# Reshaping a nanobody against a Sedimentibacter protein

Our target was a nucleotidyltransferase domain-containing protein from Sedimentibacter.

Target sequence: MINSILINYKLINELKIHENLKEDILKCVQIIVAERIPIKKIGLFGSCSRGEANATSDIDLVVITNHQTTRVERGLIFDAVNCIDLNTKCDIVFYTDEQLISSSRWFEKSIKENVIWIGGI

Starting nanobody, numbered sequentially: QVQLQESGGGLVQAGGSLRLSCAASGHTFSIYVVGWFRQAPGKEREFVGAIFWKVGVTSYADSVKDRFTISRDNAKNTVYLEMNNLKPEDTAVYYCAAVTRSGGKLRSSGPYEYWGQGTQVTVSS

Structure prediction before any mutation:
């Protein structure tokens, strides 16, 4: 474990989504946890987490960090994900626990309601 | 700080196989990605594939995807490019390269800071 994050492989395999999306989720999560940033946990949200995804749906990931990420740190992750061969698009958002928990905005609220945590300390 | 040395190039008949090695030395713990590139005479250098050093996730150019495989031997700090079903259009000088600071477009040569000297692969008909 490079970042001390444990990936819940069984949970990913049990998702009720297309196998190509499961493959893409795993690749993205592996790349993200290998980065040298302070990751606490990583979650799946959006249509994949609600069981509403089709084979061409985007993958939406939320990364919880111990400290607010910099533009450079986020850019490293985006460059890495853009390198790998994915069947669909992977969108990634970053928060600290406080930022996500304390937000009353509809977007962060929708994440909190449906997120499936697939890796964490 | 990182040194790379390719080996394994040579002459091979079409349909044949060849395995290239890229031995890394020096500050190998700092390697983030190892990429393979190739350059045929009169053509621009092109991306062949890459491996993320620590996690082993790979990526390939479309032209080689089901024929080439990249792997790493953890004990030897060596990356391999296994080339199967070789075609004359695979003839090129093959280079391995490393990124130690992630950033930029990893399927292009720009982010790669360290380069081997290249090994010739010639595929005859």
């Amino acid at each position: 474990m490079i970042n001390s994050i444990l990936i819940n492989y069984k949970l990913i395999n049990e998702l009720k989504i297309h196998e190509n999306l499961k493959e893409d989720i795993l690749k993205c999560v592996q790349i993200i946890v290998a980065e040298r940033i302070p990751i606490k946990k990583i979650g799946l949200f959006g249509s994949c987490s609600r069981g509403e995804a089709n084979a061409t749906s985007d993958i939406d990931l939320v990364v919880i960090t111990n400290h607010q990420t910099t533009r450079v740190e986020r850019g490293l992750i985006f460059d890495a994900v853009n390198c790998i061969d994915l069947n669909t698009k992977c969108d990634i958002v970053f928060y600290t626990d406080e930022q996500l928990i304390s937000s009353s905005r509809w977007f962060e609220k929708s994440i909190k309601e449906n997120v499936i945590w697939i890796g964490g300390i | 700080q990182v040194q790379l040395q390719e080996s394994g190039g040579g002459l091979v008949q079409a349909g044949g196989s060849l395995r290239l090695s890229c031995a890394a030395s020096g500050h190998t713990f700092s390697i983030y990605v190892v990429g393979w590139f190739r350059q045929a005479p009169g053509k621009e250098r092109e991306f062949v594939g890459a491996i993320f050093w620590k996690v082993g996730v790979t990526s390939y150019a479309d032209s080689v995807k089901d024929r080439f495989t990249i792997s790493r031997d953890n004990a030897k700090n060596t990356v391999y490019l296994e080339m199967n079903n070789l075609k004359p259009e695979d003839t090129a000088v093959y280079y391995c390269a490393a990124v130690t600071r992630s950033g930029g477009k990893l399927r292009s040569s720009g982010p790669y800071e360290y380069w081997g000297q290249g090994t010739q692969v010639t595929v005859s008909s």

All structures and binding effects here were computed, and only experiments could confirm them.

## 1. Positions 52 and 102

We began with p.Phe52Gly in CDR2 and p.Ser102Thr in CDR3, which together ranked far lower, so the starting nanobody remained our working design. Phe52 had nestled against the target's Ile31, Ala80, Cys83 and Ile84, while Ser102 only grazed the surface. No reliable bound arrangement emerged. Stripping away the hydrophobic ring was the likelier cause, though the pair could not be separated.

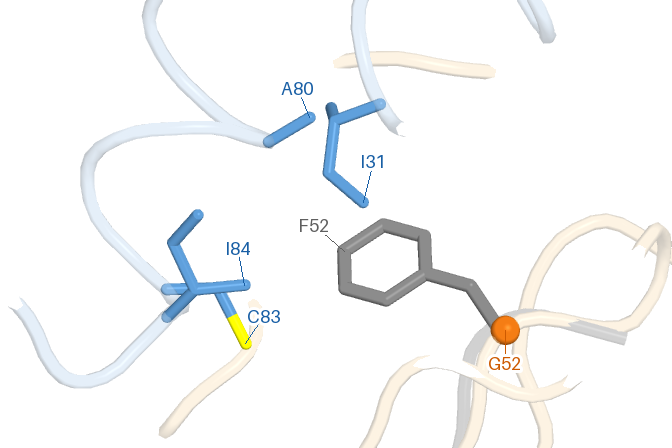
p.Phe52Gly, overlaid on the earlier pose beside Ile31, Ala80, Cys83 and Ile84, with the old side chain gray, the new orange and target residues blue. Only one of the repeated predictions is pictured each time, with dashes for its possible hydrogen bonds; the description keeps to bonds found in a majority of the models.

## 2. Position 102

On its own, p.Ser102Ala ranked lower and was set aside. Serine had brushed the target's Glu35 and Leu76, and alanine rested against Leu76. That seemingly reasonable contact did not explain the decline.

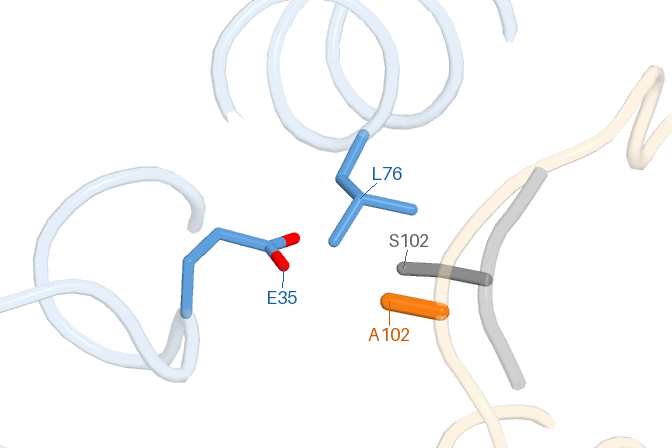
p.Ser102Ala beside the target's Glu35 and Leu76.

## 3. Positions 55 and 59

Next came two CDR2 mutations, p.Val55Ala and p.Ser59Gln. They were predicted to strengthen binding, and this variant became the working design.

The nanobody shifted, and position 55 exchanged the target's Ala34 for Ile31. Ser59 had hydrogen-bonded to the target's Cys83 backbone; the longer glutamine lay against Ile84 and Asp85, bonding to both the backbone and side chain of Asp85.

Look also at the neighbors. The binder's Thr58 gained a backbone hydrogen bond to target Lys27, and its Lys105 bonded to the backbones of target Asn82 and Ile84. These gains apparently outweighed some lost Phe52 packing and the binder's lost Tyr60 bond to Asp85, but neither mutation could take sole credit.

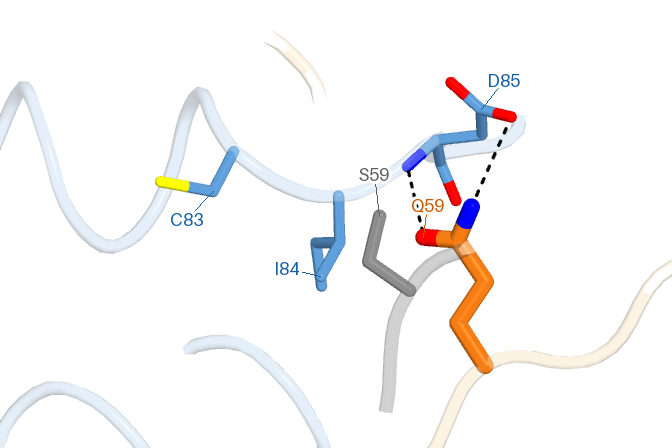
p.Ser59Gln beside the target's Cys83, Ile84 and Asp85.

## 4. Positions 54 and 105

Combining p.Lys54Ile in CDR2 with p.Lys105Ser in CDR3 gave a lower-ranking variant, which we left behind. Isoleucine removed a positive charge near the target's Arg36 and packed against its Ile2 and Ala34. Serine, however, surrendered Lys105's backbone hydrogen bonds and its salt bridge to target Asp85. That loss probably exceeded any relief from repulsion.

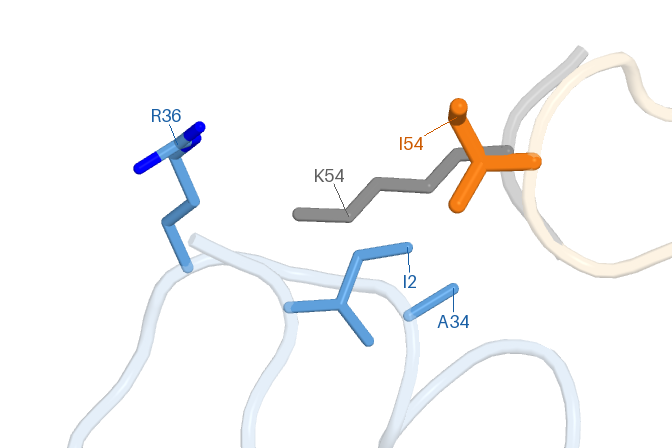
p.Lys54Ile beside the target's Ile2, Ala34 and Arg36.

## 5. Position 57

The CDR2 mutation p.Val57Phe ranked far lower and was dropped. Valine had fitted against the target's helical Lys27, Gln30 and Ile31. With phenylalanine, the complex could not be modelled convincingly, suggesting too little room for a ring.

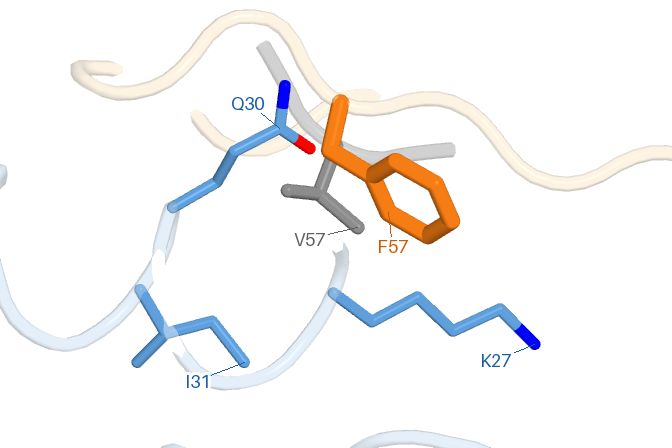
p.Val57Phe beside the target's Lys27, Gln30 and Ile31.

## 6. Position 52

We returned to position 52 with p.Phe52Trp, which was predicted to weaken binding greatly and was not kept. Phenylalanine had covered the target's Ile31 and Ile84, whereas tryptophan yielded no dependable placement. Its double ring may have overfilled the space.

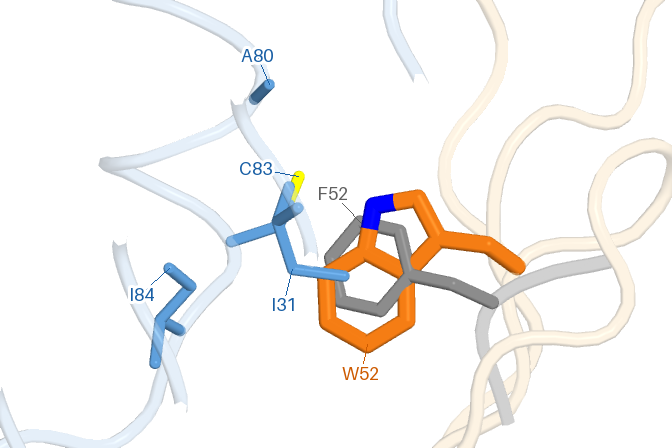
p.Phe52Trp beside the target's Ile31, Ala80, Cys83 and Ile84.

## 7. Position 103

In CDR3, p.Gly103Asp ranked far below the working design and went no further. Glycine had only skimmed the target's Cys83, yet aspartate left the binding mode uncertain. Perhaps the loop needed glycine's flexibility, or the acid was unwelcome near target Asp79.

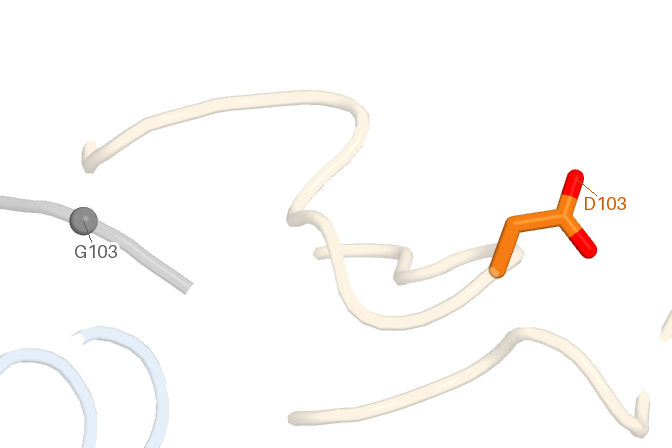
p.Gly103Asp overlaid on the earlier pose, with no target residue close enough to draw.

## 8. Position 106

Further along CDR3, p.Leu106Val was predicted to weaken binding sharply, and we kept leucine. Leu106 had both packed against the target's Cys83 and formed a backbone-to-backbone hydrogen bond with it. Valine preserved only the packing. The nanobody moved, gaining a salt bridge from its Arg101 to target Glu35 but losing Lys105's polar contacts. Branching so near the backbone may have distorted the loop.

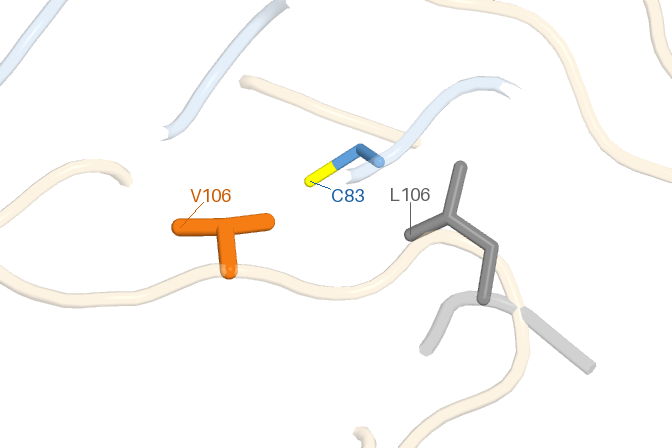
p.Leu106Val beside the target's Cys83, with the old binder overlaid on the new pose.

## 9. Positions 52 and 104

Together, p.Phe52Tyr and p.Gly104Asp ranked far lower and were discarded. The nanobody docked differently: tyrosine kept the target's Ile31, lost Ile84, met Ala80 and Cys83, and hydrogen-bonded to the Ala80 backbone. Position 104 went from grazing target Cys83 to grazing Val72. Either mutation could have driven the rearrangement.

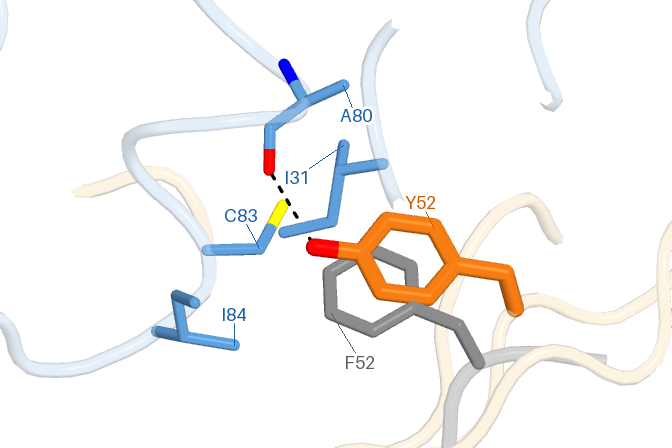
p.Phe52Tyr beside the target's Ile31, Ala80, Cys83 and Ile84.

## 10. Positions 59 and 106

Pairing p.Gln59Ser with p.Leu106Trp brought a steep fall in rank, leaving the working design unchanged. Serine retained a hydrogen bond to target Asp85 but lacked glutamine's packing and backbone bond. Tryptophan touched target Cys83 without leucine's backbone bond. As with valine, the pose shifted and Lys105 let go, hinting that positions 105 and 106 worked as a unit.

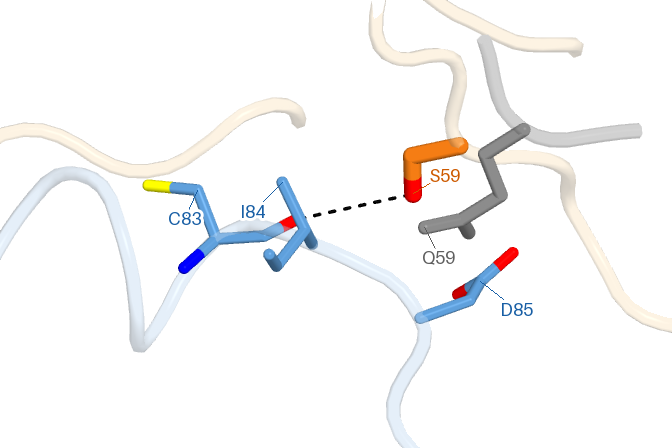
p.Gln59Ser beside the target's Cys83, Ile84 and Asp85.

## 11. Position 52

With p.Phe52Ile, the ranking was essentially unchanged, and phenylalanine stayed. Isoleucine held the target's Ile31 but not Ile84, which the binder's Leu106 picked up. So an aromatic ring appeared dispensable if a suitably sized hydrophobic group remained.

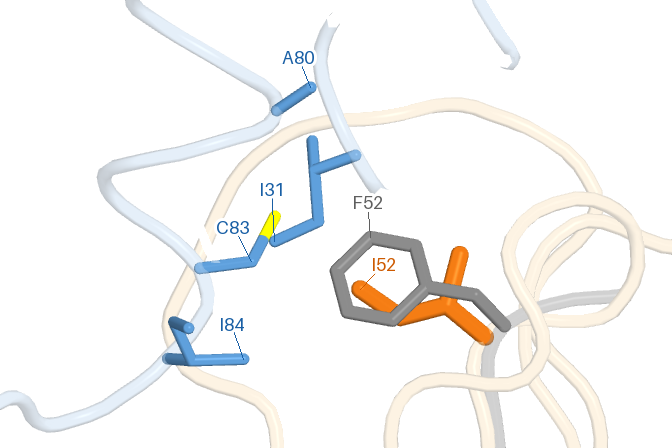
p.Phe52Ile beside the target's Ile31, Ala80, Cys83 and Ile84.

## 12. Position 106

The p.Leu106Arg variant ranked far lower and was abandoned. Where leucine had gripped the target's Cys83, arginine produced no credible complex. A long, charged side chain presumably suited this largely nonpolar spot poorly.

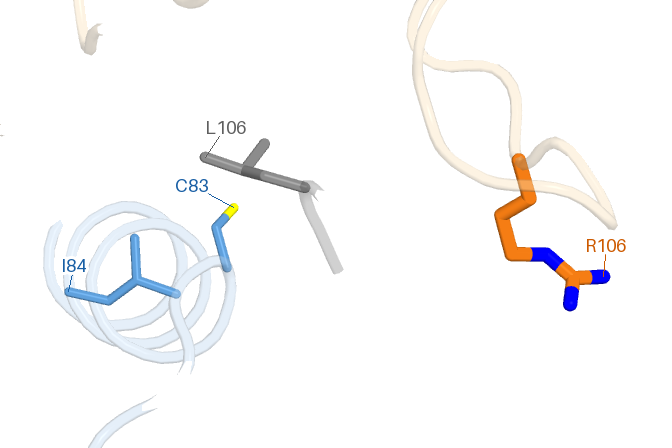
p.Leu106Arg overlaid on the earlier pose, beside the target's Cys83 and Ile84.

## 13. Position 102

We then revisited p.Ser102Ala. This time it ranked higher and joined the working design. Serine had hovered near the target's Leu76, Asp79, Ala80 and Cys83; alanine settled against Asp79. Why the reversal? The pose had shifted in variant 3, plausibly putting the methyl group somewhere more useful.

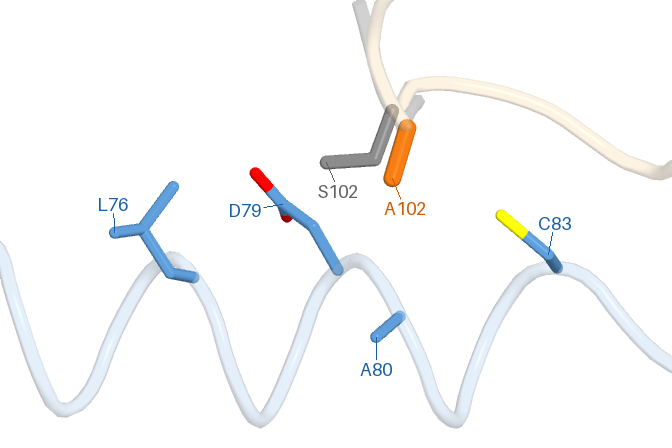
p.Ser102Ala beside the target's Leu76, Asp79, Ala80 and Cys83.

## 14. Position 99

Near the start of CDR3, p.Val99Ala was predicted to strengthen binding and was carried forward. Neither residue made lasting contact with the target, but target Ile84 switched partners from the binder's Gln59 to Leu106. The smaller side chain may have let the loop settle, although the contacts offered no direct explanation.

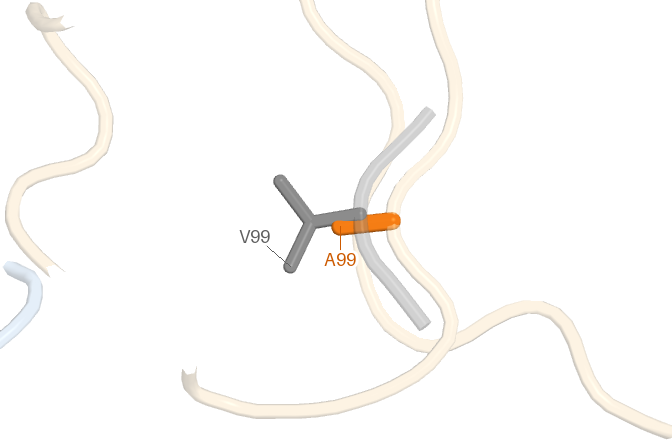
p.Val99Ala, with no target residue close enough to draw.

## 15. Positions 55 and 106

The combination of p.Ala55Ser and p.Leu106Tyr ranked far lower and was not retained. Serine pressed against the target's Gln30 and Ile31, which alanine had merely approached. Tyrosine kept target Cys83 packing but lost leucine's backbone bond and Ile84 contact, while the binder's Thr58 and Gln59 each lost a hydrogen bond. Earlier results cast suspicion on position 106, without clearing serine.

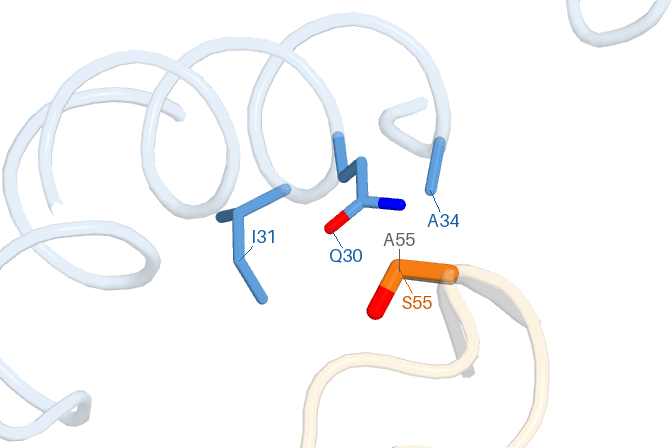
p.Ala55Ser beside the target's Gln30, Ile31 and Ala34.

## 16. Position 104

For p.Gly104Arg, the prediction was weaker binding, so glycine remained. Both residues only brushed the target's Cys83. The binder's Phe52 gained Cys83 packing, but Leu106 slipped off target Ile84, suggesting that the added side chain disturbed the loop.

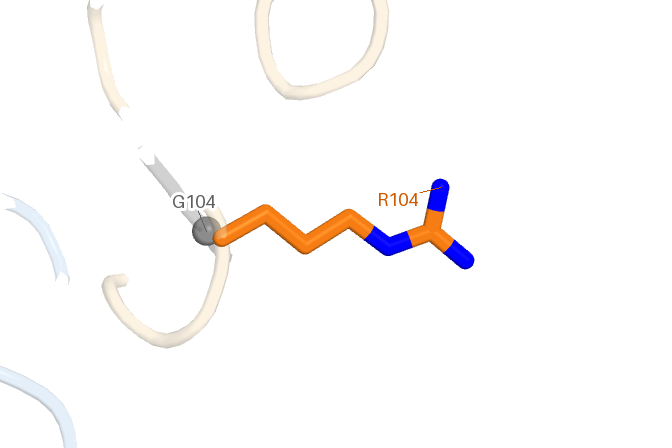
p.Gly104Arg, with no target residue close enough to draw.

## 17. Position 105

Alone, p.Lys105Ser ranked far lower and was not adopted. Serine was apparently too short to reach the target's Asn82 and Ile84 backbones, and had no charge to pair with Asp85. Hydrogen bonds from the binder's Thr58, Gln59 and Leu106 also disappeared, so lysine seemed to steady the wider interface.

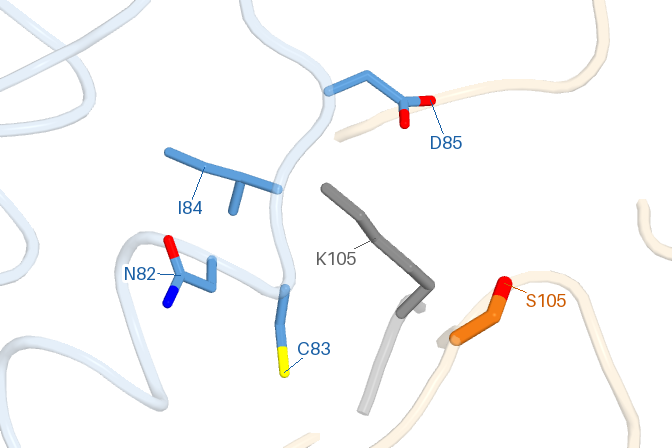
p.Lys105Ser beside the target's Asn82, Cys83, Ile84 and Asp85.

## What the predictions favored

The best design, variant 14, carried p.Val55Ala, p.Ser59Gln, p.Val99Ala and p.Ser102Ala. It ranked far higher than the start, with a confidently predicted interface.

Final sequence: QVQLQESGGGLVQAGGSLRLSCAASGHTFSIYVVGWFRQAPGKEREFVGAIFWKAGVTQYADSVKDRFTISRDNAKNTVYLEMNNLKPEDTAVYYCAAATRAGGKLRSSGPYEYWGQGTQVTVSS

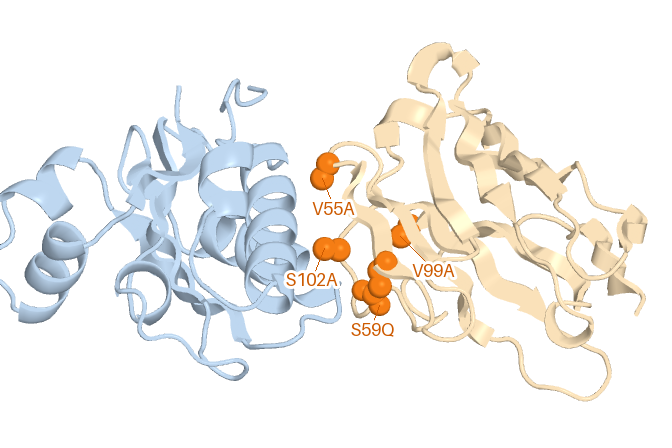
The final complex, with the target pale blue, the binder pale orange and the changed side chains as orange spheres.

Around the target's Ile31, Cys83 and Ile84, the predictions favored closely fitted hydrophobic side chains on the binder: phenylalanine or isoleucine at 52, valine at 57 and leucine at 106, with its backbone bonded to Cys83.

Around target Asp85, they favored long polar and positive side chains, supplied by the binder's Gln59, Lys105 and Arg107. The binder's Tyr32 and Thr58 added hydrogen bonds to target Glu35 and Lys27, respectively. Small residues suited the remaining mutated sites: glycine at 103 and 104, and alanine at 55, 99 and, in the shifted pose, 102.

The changes to avoid were larger rings at 52 or 57, added charged side chains at 103 or 104, shortening Lys105 to serine, and every tested replacement of Leu106.